The target is a beta/gamma crystallin domain-containing protein from Kitasatospora, possibly a single domain of it: MSGANAVDRVDCGTRNDFAKVYNYGYGGRLCFANDGWMAVRIYNVDRIDAGNNRVVTYLGGGLGSWTVFNWEQYDFNSNQGHQVMMYDINLSRW

The starting binder is an antibody Fv: VH: QVQLKQSGPGLVQPSQSLSITCTVSGFSLTDYDIHWVRQSPGKGLEWLGLIPEEDYTRYSPAFISRLSISEDNSKSQVFFKMNSLQADDTAIYFCARDEYDVEDIKIDYWGQGTSVTVSS VL: DIVMTQSQKFMSTTVGDRVSITCKASQNVGNKVAWYQQKPGQSPKLLIYSASTRHTGVPDRFTGSGSGTDFTLTISNMQSEDLADYFCQQMYKSYPYTFGGGTKLEIK

Folding the sequences together gives this model.
Amino acid sequence: MSGANAVDRVDCGTRNDFAKVYNYGYGGRLCFANDGWMAVRIYNVDRIDAGNNRVVTYLGGGLGSWTVFNWEQYDFNSNQGHQVMMYDINLSRW
Amino acid sequence: QVQLKQSGPGLVQPSQSLSITCTVSGFSLTDYDIHWVRQSPGKGLEWLGLIPEEDYTRYSPAFISRLSISEDNSKSQVFFKMNSLQADDTAIYFCARDEYDVEDIKIDYWGQGTSVTVSS
Amino acid sequence: DIVMTQSQKFMSTTVGDRVSITCKASQNVGNKVAWYQQKPGQSPKLLIYSASTRHTGVPDRFTGSGSGTDFTLTISNMQSEDLADYFCQQMYKSYPYTFGGGTKLEIK
Repeated sequence: MSGANAVDRVDCGTRNDFAKVYNYGYGGRLCFANDGWMAVRIYNVDRIDAGNNRVVTYLGGGLGSWTVFNWEQYDFNSNQGHQVMMYDINLSRW
Repeated sequence: QVQLKQSGPGLVQPSQSLSITCTVSGFSLTDYDIHWVRQSPGKGLEWLGLIPEEDYTRYSPAFISRLSISEDNSKSQVFFKMNSLQADDTAIYFCARDEYDVEDIKIDYWGQGTSVTVSS
Repeated sequence: DIVMTQSQKFMSTTVGDRVSITCKASQNVGNKVAWYQQKPGQSPKLLIYSASTRHTGVPDRFTGSGSGTDFTLTISNMQSEDLADYFCQQMYKSYPYTFGGGTKLEIK
């Protein structure tokens, strides 16, 4: 059913294959798994590691829709010069 | 202290538009979502939509074709507009603040409500 | 859309009683349920969020419980000021964030 699949927030543990969001100066870590969509409000995001997911998200501050592909990373401090706000997360294996 | 103050009650003719302003104080719109909810005797409480920032809005599917939510953070105001009102849109319309963290939602402060009557 | 069902629209009670109000979700919503109190002419007031966490200032006679699909708001030692309408709401992952139909507590 379209929209019935939902992302889950999961314990990061020691796994690398989850989508991982670092925030609050890399002191915070949030992990997400399973294909689907989930509303979030994640503040002070430093970096997204996609793991084994295609991550699509909506970022605040005029950045809008953002994609991080499987096994890639995007660091907002390095590339944008600041942390960002994240409003949703969509995961797919493709 | 946190306050959400809504524009006053309205009488709306059928097929016209409804506009409500929610003016907030005691917090910044950049840090919180504002939700819109209406309440009617026949349908109870209905979630209409939300806005965390001016470029991001989400709407209930039932209202998306005629509802627009916007904000002006410099004035601490959120604007609600709904088009093509009919009699069954008669309700009390609320704005409410959401303390939203990761996946956890807490709608803790509500405006006083705006009573809207759509007369035929 | 997730449907939230409060099967009792009205419940009769007396001061000092223990009252339980139920809410059933049409699918698993984890613990993403809030409860609100509403008195005539007033806006809803948050009582419980995350199924069982009391909001600041809410008396401890209000207890939320449940997870998944079945949720309960319990009022122990019912007081006259507790006579009101009570609503549940789910806020599970995707929009819309739907409400139950409400339960009105009345004096017996």

The site spans target strands carrying Leu30, Trp37 to Ala39, Tyr58, Tyr87 and Asp88, and loops carrying Ala4 to Arg9, Val40 to Tyr43, Gly60 and Gly61. Heavy-chain CDR-H1 meets Arg41, CDR-H2 lies against Tyr58, Tyr87 and Asp88, and CDR-H3 runs from Arg9 to Tyr43. Light-chain CDR-L3 covers Ala6 to Asp8, Trp37 and Ala39.

Antibody residues are numbered sequentially along each chain and labelled heavy-chain or light-chain; unlabelled residues belong to the target. Each trial edits the template, the best design so far, and is compared with it. All structures and binding effects here are model predictions, and experiments might show otherwise.

## Trial 1: CDR-H1 and CDR-H3

What follows from heavy-chain D33W/V102Y?

The modelled interaction gets much weaker, with no reliable pose. In the template, heavy-chain Asp33 forms a salt bridge with Arg41, while heavy-chain Val102 rests against Arg9 and Leu30 and bonds backbone to backbone with Arg41. The lost charge or crowding by either ring could be responsible.

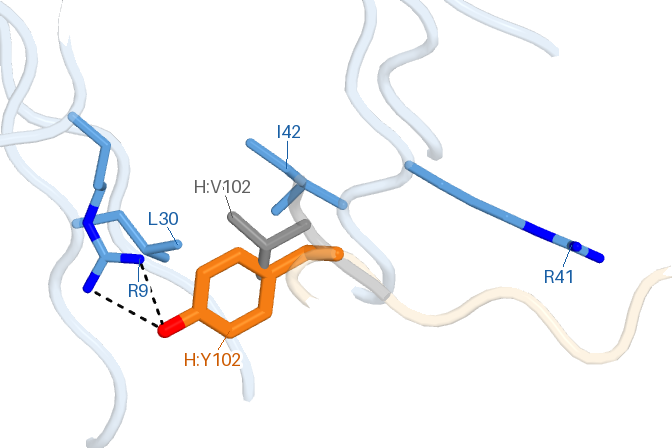
Heavy-chain V102Y is shown near Arg9, Leu30 and Arg41, with the old side chain gray, the new one orange and target residues blue. Throughout, dashed lines are the polar contacts of just the one model drawn; the description keeps to bonds found in a majority of the models.

## Trial 2: CDR-H2 and CDR-L3

How does heavy-chain D55R with light-chain Y95D fare?

It greatly weakens the modelled interaction and leaves the pose uncertain. Heavy-chain Asp55 uses its backbone to bond with Tyr58, whereas light-chain Tyr95 lies against Trp37 and Ala39. A small acid seems ill suited to that nonpolar patch, though the heavy-chain charge reversal may also matter.

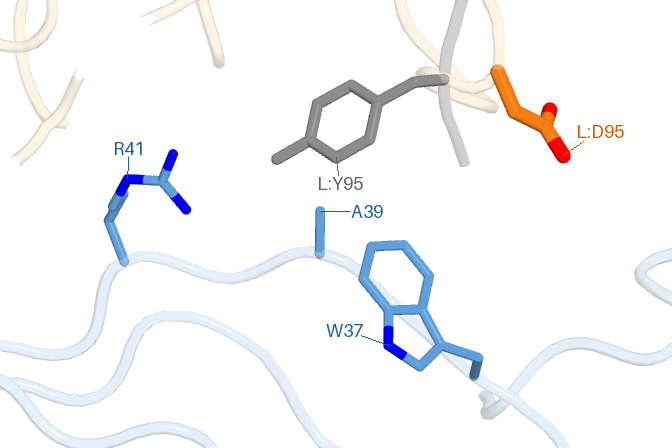
Light-chain Y95D, laid onto the template's pose, is shown with Trp37, Ala39 and Arg41.

## Trial 3: Two tyrosines

What if heavy-chain Y100D accompanies light-chain Y95T?

The modelled interaction becomes far weaker, and no dependable pose emerges. The template's heavy-chain Tyr100 covers Val40 and Arg41 and hydrogen-bonds to the Ala39 backbone. Removing this ring along with the one on Trp37 probably sacrifices too much packing surface.

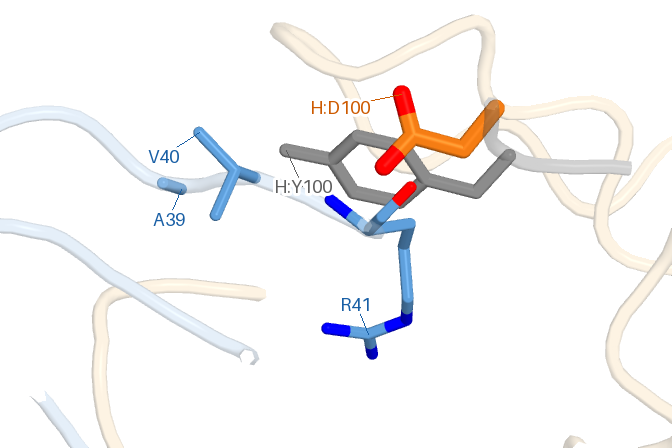
Heavy-chain Y100D appears beside Ala39, Val40 and Arg41.

## Trial 4: A hydroxyl in CDR-H3

What does heavy-chain Y100F do?

The modelled interaction gets stronger, and the variant becomes the template. Phenylalanine packs against Ala39 instead of hydrogen-bonding to it, retaining the contacts with Val40 and Arg41 and its own backbone bond to Tyr43. Heavy-chain Glu53 loses its hydrogen bond to Tyr87. The ring, it seems, serves this spot well without a hydroxyl.

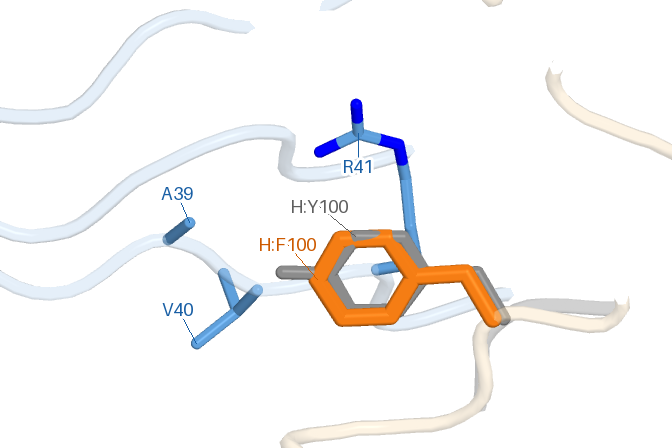
Heavy-chain Y100F is drawn with Ala39, Val40 and Arg41.

## Trial 5: Branched side chains

What comes of heavy-chain Y56L with light-chain Y95I?

A much weaker modelled interaction results, without a trustworthy pose. In the template, heavy-chain Tyr56 touches Tyr58 and Tyr87 and hydrogen-bonds to Asp88, and light-chain Tyr95 rests on Trp37. Both replacements are hydrophobic, but neither offers a flat face or a polar tip.

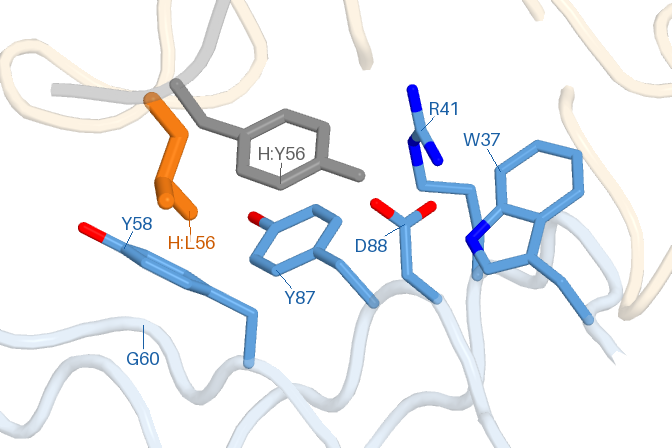
Heavy-chain Y56L is shown among Tyr58, Tyr87 and Asp88.

## Trial 6: Heavy-chain position 56

And heavy-chain Y56L alone?

The modelled interaction is again far weaker. Leucine still touches Tyr58 and Tyr87 but cannot hydrogen-bond to Asp88. Heavy-chain Asp55 loses its backbone bond to Tyr58, while heavy-chain Glu53 gains contacts with Gly60 and Gly61. Nonpolar packing alone appears insufficient here. Since this edit is so costly by itself, the previous trial says little about light-chain Y95I.

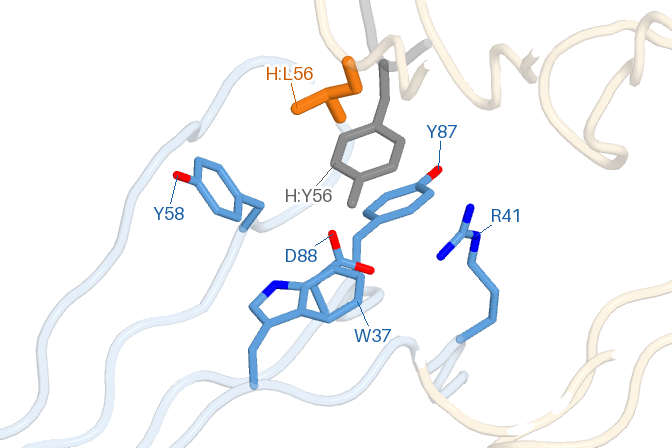
Heavy-chain Y56L is seen with Trp37, Tyr58, Tyr87 and Asp88.

## Trial 7: Light-chain position 93

What is the effect of light-chain K93G?

The modelled interaction weakens sharply. The lysine packs against Ala6, Val7 and Met38, hydrogen-bonds to the backbones of Val7 and Ala39, and forms a salt bridge with Asp8. Glycine merely grazes Trp37. Light-chain Tyr92 picks up Ala6, but light-chain Ser94 leaves Trp37 and heavy-chain Val102 leaves Arg9. The long, charged side chain probably anchors the surrounding interface.

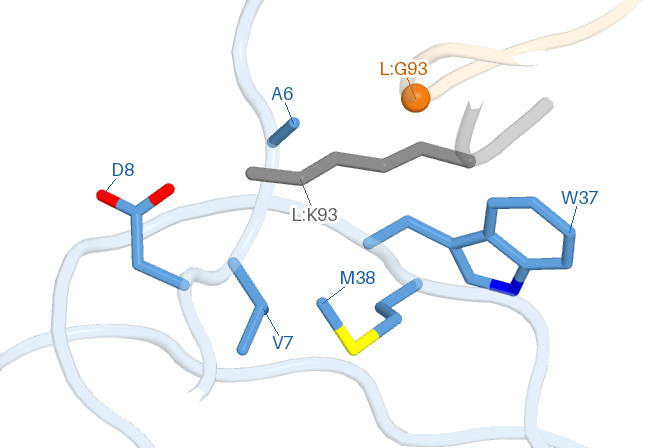
Light-chain K93G is drawn with Ala6, Val7, Asp8, Trp37 and Met38.

## Trial 8: CDR-H1 and CDR-H2

Where does heavy-chain D33V/Y56N lead?

It leads to a much weaker modelled interaction. Valine touches Arg41 without the salt bridge, and asparagine keeps Tyr58 but loses Tyr87 and Asp88. New hydrogen bonds from heavy-chain Thr30 to Arg41 and heavy-chain Glu53 to Tyr87 do not compensate. Asparagine may be too short, though either edit could cause the drop.

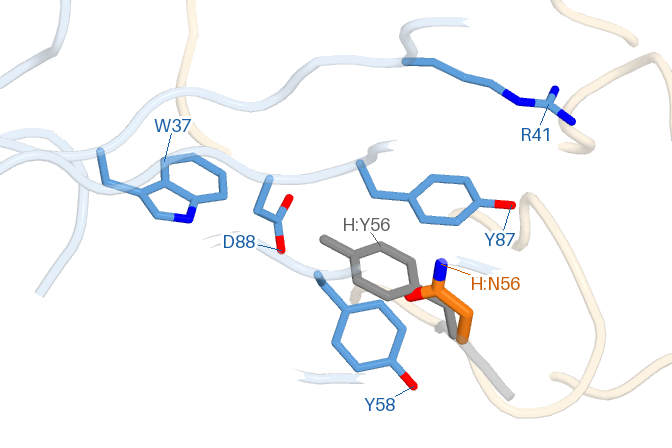
Heavy-chain Y56N appears with Tyr58, Tyr87 and Asp88.

## Trial 9: Positions 52 and 94

What happens with heavy-chain P52I and light-chain S94Q?

The modelled interaction strengthens, and both edits enter the template. Where serine only touches Trp37, glutamine also packs against Ala6 and hydrogen-bonds to the backbones of Ala4, Asn5 and Trp37. Isoleucine keeps proline's contact with Tyr87 but gives up Arg41, and heavy-chain Glu53 regains its bond to Tyr87. The longer reach of glutamine's amide is a plausible benefit, but neither edit is tested alone.

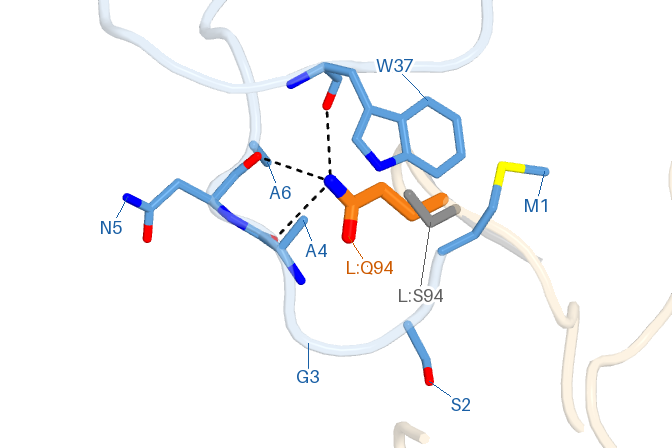
Light-chain S94Q is shown beside Ala4, Asn5, Ala6 and Trp37.

## Trial 10: Heavy-chain position 103

How does heavy-chain E103Y compare?

The modelled interaction gets weaker. Tyrosine trades glutamate's salt bridge with Arg9 for a hydrogen bond and adds packing against Phe32 and Met38, while neighbouring heavy-chain Val102 loses Arg9 and Leu30. The added surface apparently cannot repay the lost charge pair and the disturbed neighbour.

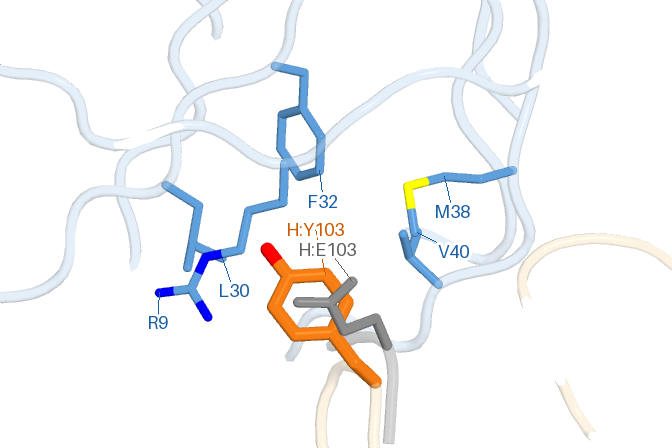
Heavy-chain E103Y is drawn among Arg9, Leu30, Phe32 and Met38.

## Trial 11: Two basic residues

What about heavy-chain R58E with light-chain K93N?

This pair makes the modelled interaction far weaker and the pose unreliable. In the template, heavy-chain Arg58 pairs with Asp88 and light-chain Lys93 with Asp8. Neither replacement can form those salt bridges, and glutamate may repel Asp88.

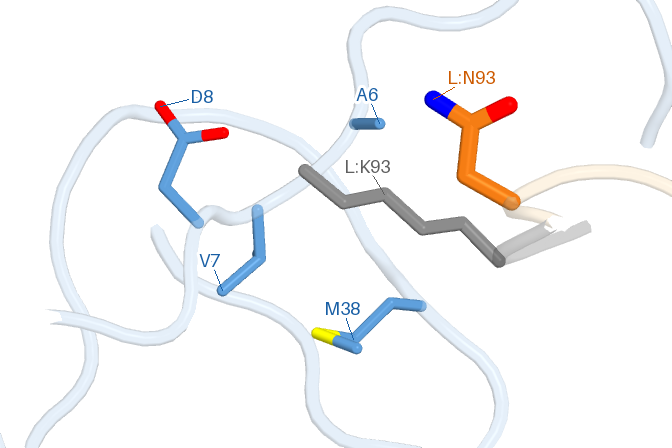
Light-chain K93N, laid onto the template's pose, is shown with Ala6, Val7, Asp8 and Met38.

## Trial 12: Positions 52 and 93

What results from heavy-chain I52V with light-chain K93G?

The modelled interaction gets much weaker. Valine keeps Tyr87 and adds Arg41, but glycine again loses the lysine's whole network and only brushes Trp37. Light-chain Gln94 also loses its bond to Asn5. Given its large effect alone, light-chain K93G is the likely cause.

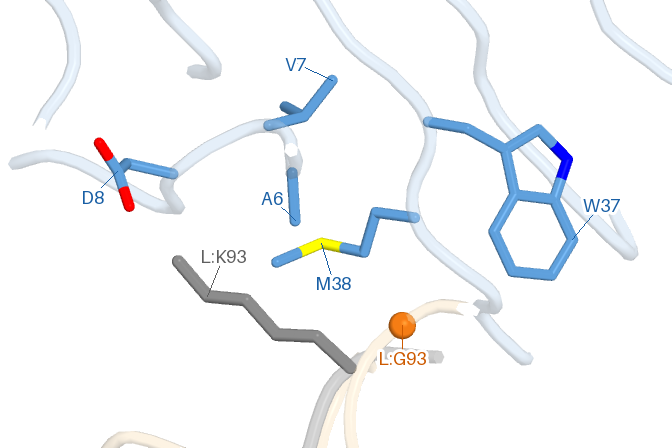
Light-chain K93G appears near Ala6, Val7, Asp8 and Trp37.

## Trial 13: Two aromatic rings

What does heavy-chain Y56Q/F100I bring?

It brings a weaker modelled interaction. Glutamine exchanges tyrosine's packing on Tyr58 for packing and a hydrogen bond with Tyr87. Isoleucine holds only Arg41, giving up Ala39, Val40 and the backbone bond to Tyr43. A branched side chain may cover this stretch less well than a ring, although the two effects cannot be separated.

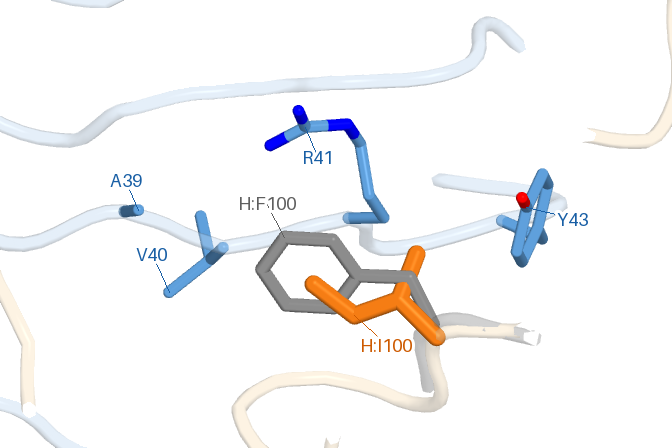
Heavy-chain F100I is shown against Ala39, Val40, Arg41 and Tyr43.

## Trial 14: Around Arg41

How does heavy-chain D33S/F100Y turn out?

The modelled interaction stays about the same, and the template stands. Serine replaces the Arg41 salt bridge with a hydrogen bond. Tyrosine keeps Val40 and Arg41 but loses Ala39 and Tyr43, while backbone bonds appear from heavy-chain Asp31 to Tyr43 and heavy-chain Asp55 to Tyr58. A small polar residue thus seems adequate at heavy-chain position 33, at least in this pairing.

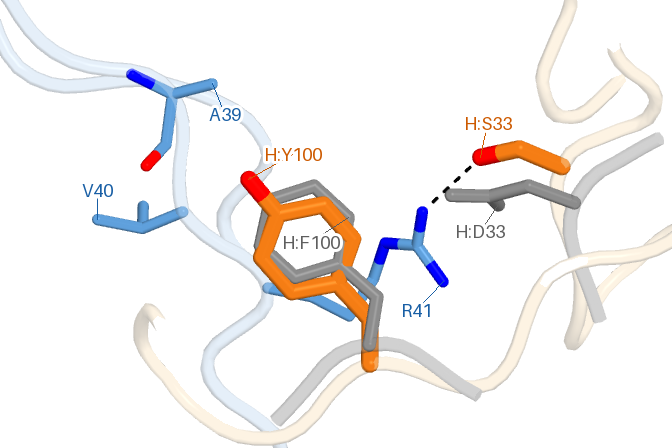
Heavy-chain D33S/F100Y is drawn with Ala39, Val40 and Arg41.

## Trial 15: Around Asp88

What changes with heavy-chain Y56R/R58V?

The strength of the modelled interaction hardly moves, so neither edit is kept. Valine makes no lasting contact, but the new arginine takes over the Asp88 salt bridge and packs against Tyr58 as the tyrosine does. Asp88 can apparently be served from either position.

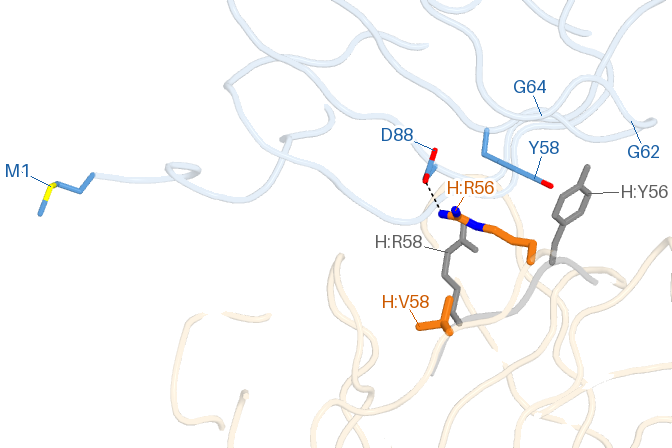
Heavy-chain Y56R/R58V is shown near Tyr58 and Asp88.

## Trial 16: Positions 32 and 53

What is the result of heavy-chain Y32F/E53Y?

The modelled interaction is essentially unchanged, and the template remains. Heavy-chain Tyr32 only skims Arg41, and heavy-chain Glu53 packs and hydrogen-bonds with Tyr87; neither replacement touches the target consistently. Heavy-chain Glu54 gains a bond to the Gly61 backbone, which may offset the loss, or these contacts may simply matter little.

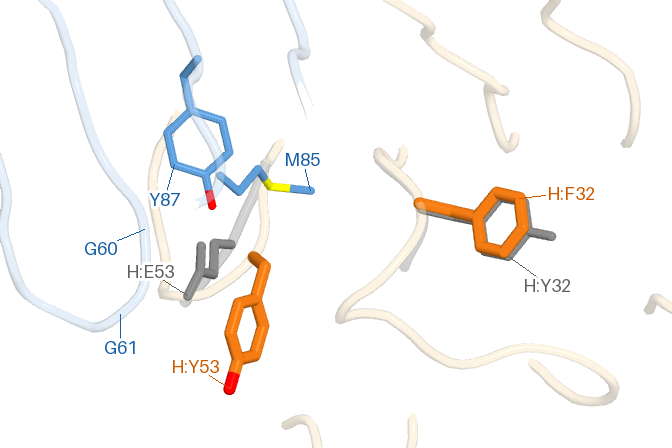
Heavy-chain Y32F/E53Y appears with Gly60, Gly61 and Tyr87.

## Trial 17: Positions 32 and 102

What follows from heavy-chain Y32H/V102I?

A stronger modelled interaction follows, and both edits are carried forward. Histidine has no lasting target contact. Isoleucine keeps valine's packing against Arg9 and Leu30 and its backbone bond with Arg41, and heavy-chain Asp55 recovers its bond to Tyr58. The extra carbon may fill the space better, but the contacts do not clearly explain the gain or assign it to either edit.

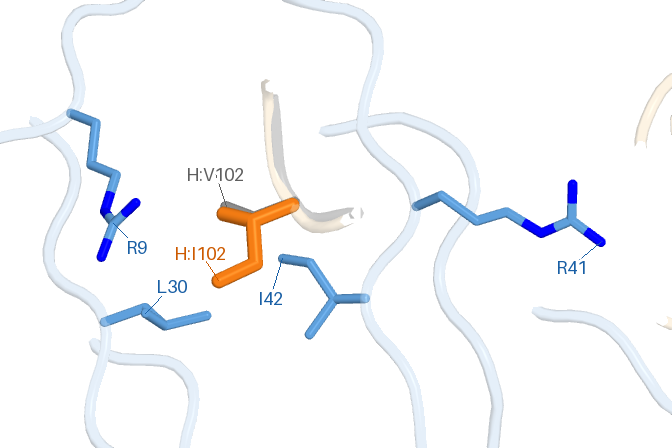
Heavy-chain V102I is drawn among Arg9, Leu30, Arg41 and Ile42.

## Trial 18: Acidic side chains

How does heavy-chain E53D with light-chain Y95E fare?

The modelled interaction becomes much weaker, with no dependable pose. The template's heavy-chain Glu53 meets Tyr87, and its light-chain Tyr95 covers Trp37 and Ala39. Since the Tyr87 contact proves dispensable in trial 16, a charge on the nonpolar patch is the likelier problem, though it is not isolated.

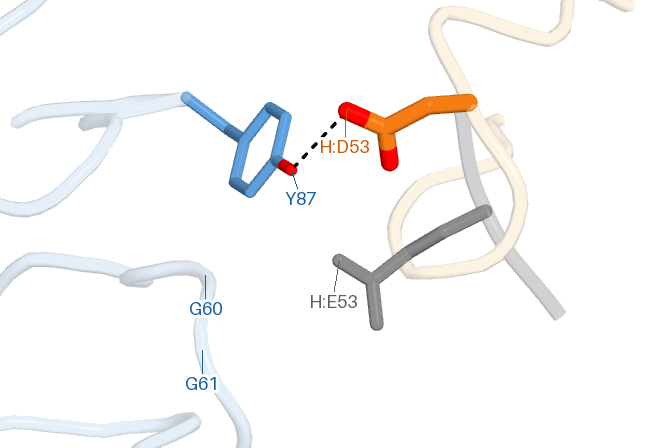
Heavy-chain E53D is shown beside Gly60, Gly61 and Tyr87.

## What the target wants

The best design, from trial 17, carries heavy-chain Y32H/P52I/Y100F/V102I and light-chain S94Q. Its modelled interaction is far stronger than the starting design's, and its interface is predicted with confidence: VH: QVQLKQSGPGLVQPSQSLSITCTVSGFSLTDHDIHWVRQSPGKGLEWLGLIIEEDYTRYSPAFISRLSISEDNSKSQVFFKMNSLQADDTAIYFCARDEFDIEDIKIDYWGQGTSVTVSS VL: DIVMTQSQKFMSTTVGDRVSITCKASQNVGNKVAWYQQKPGQSPKLLIYSASTRHTGVPDRFTGSGSGTDFTLTISNMQSEDLADYFCQQMYKQYPYTFGGGTKLEIK

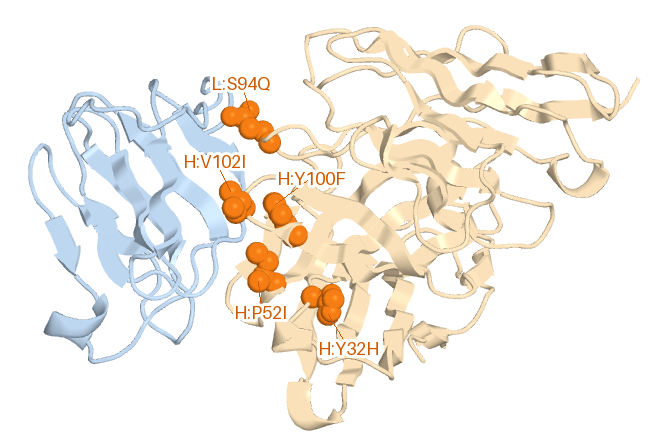
The final complex has the target in pale blue, the binder in pale orange and the side chains that differ from the start as orange spheres.

On the light chain, the predictions favor lysine at 93 to pair with Asp8, and tyrosine at 95 over Trp37 and Ala39. Every replacement of that tyrosine greatly weakens the modelled interaction, though always alongside another edit. Glutamine at 94, bonding to the target backbone, is favored together with heavy-chain Ile52.

On the heavy chain, they favor a ring at 100, preferably phenylalanine, across Ala39 to Arg41, a modest aliphatic residue at 102 against Leu30, and glutamate at 103 for Arg9. Position 56 suits a long side chain that can lie on Tyr58 and offer a polar tip, with arginine at 58 or 56 for Asp88. Position 33 suits a small polar partner for Arg41, while 32 and 53 appear more permissive.

The predictions argue against stripping the side chain from light-chain 93, putting leucine at heavy-chain 56, or trading the Arg9 salt bridge for aromatic bulk. Less certainly, they discourage large rings at heavy-chain 33 and 102, and acids facing Trp37 or Asp88.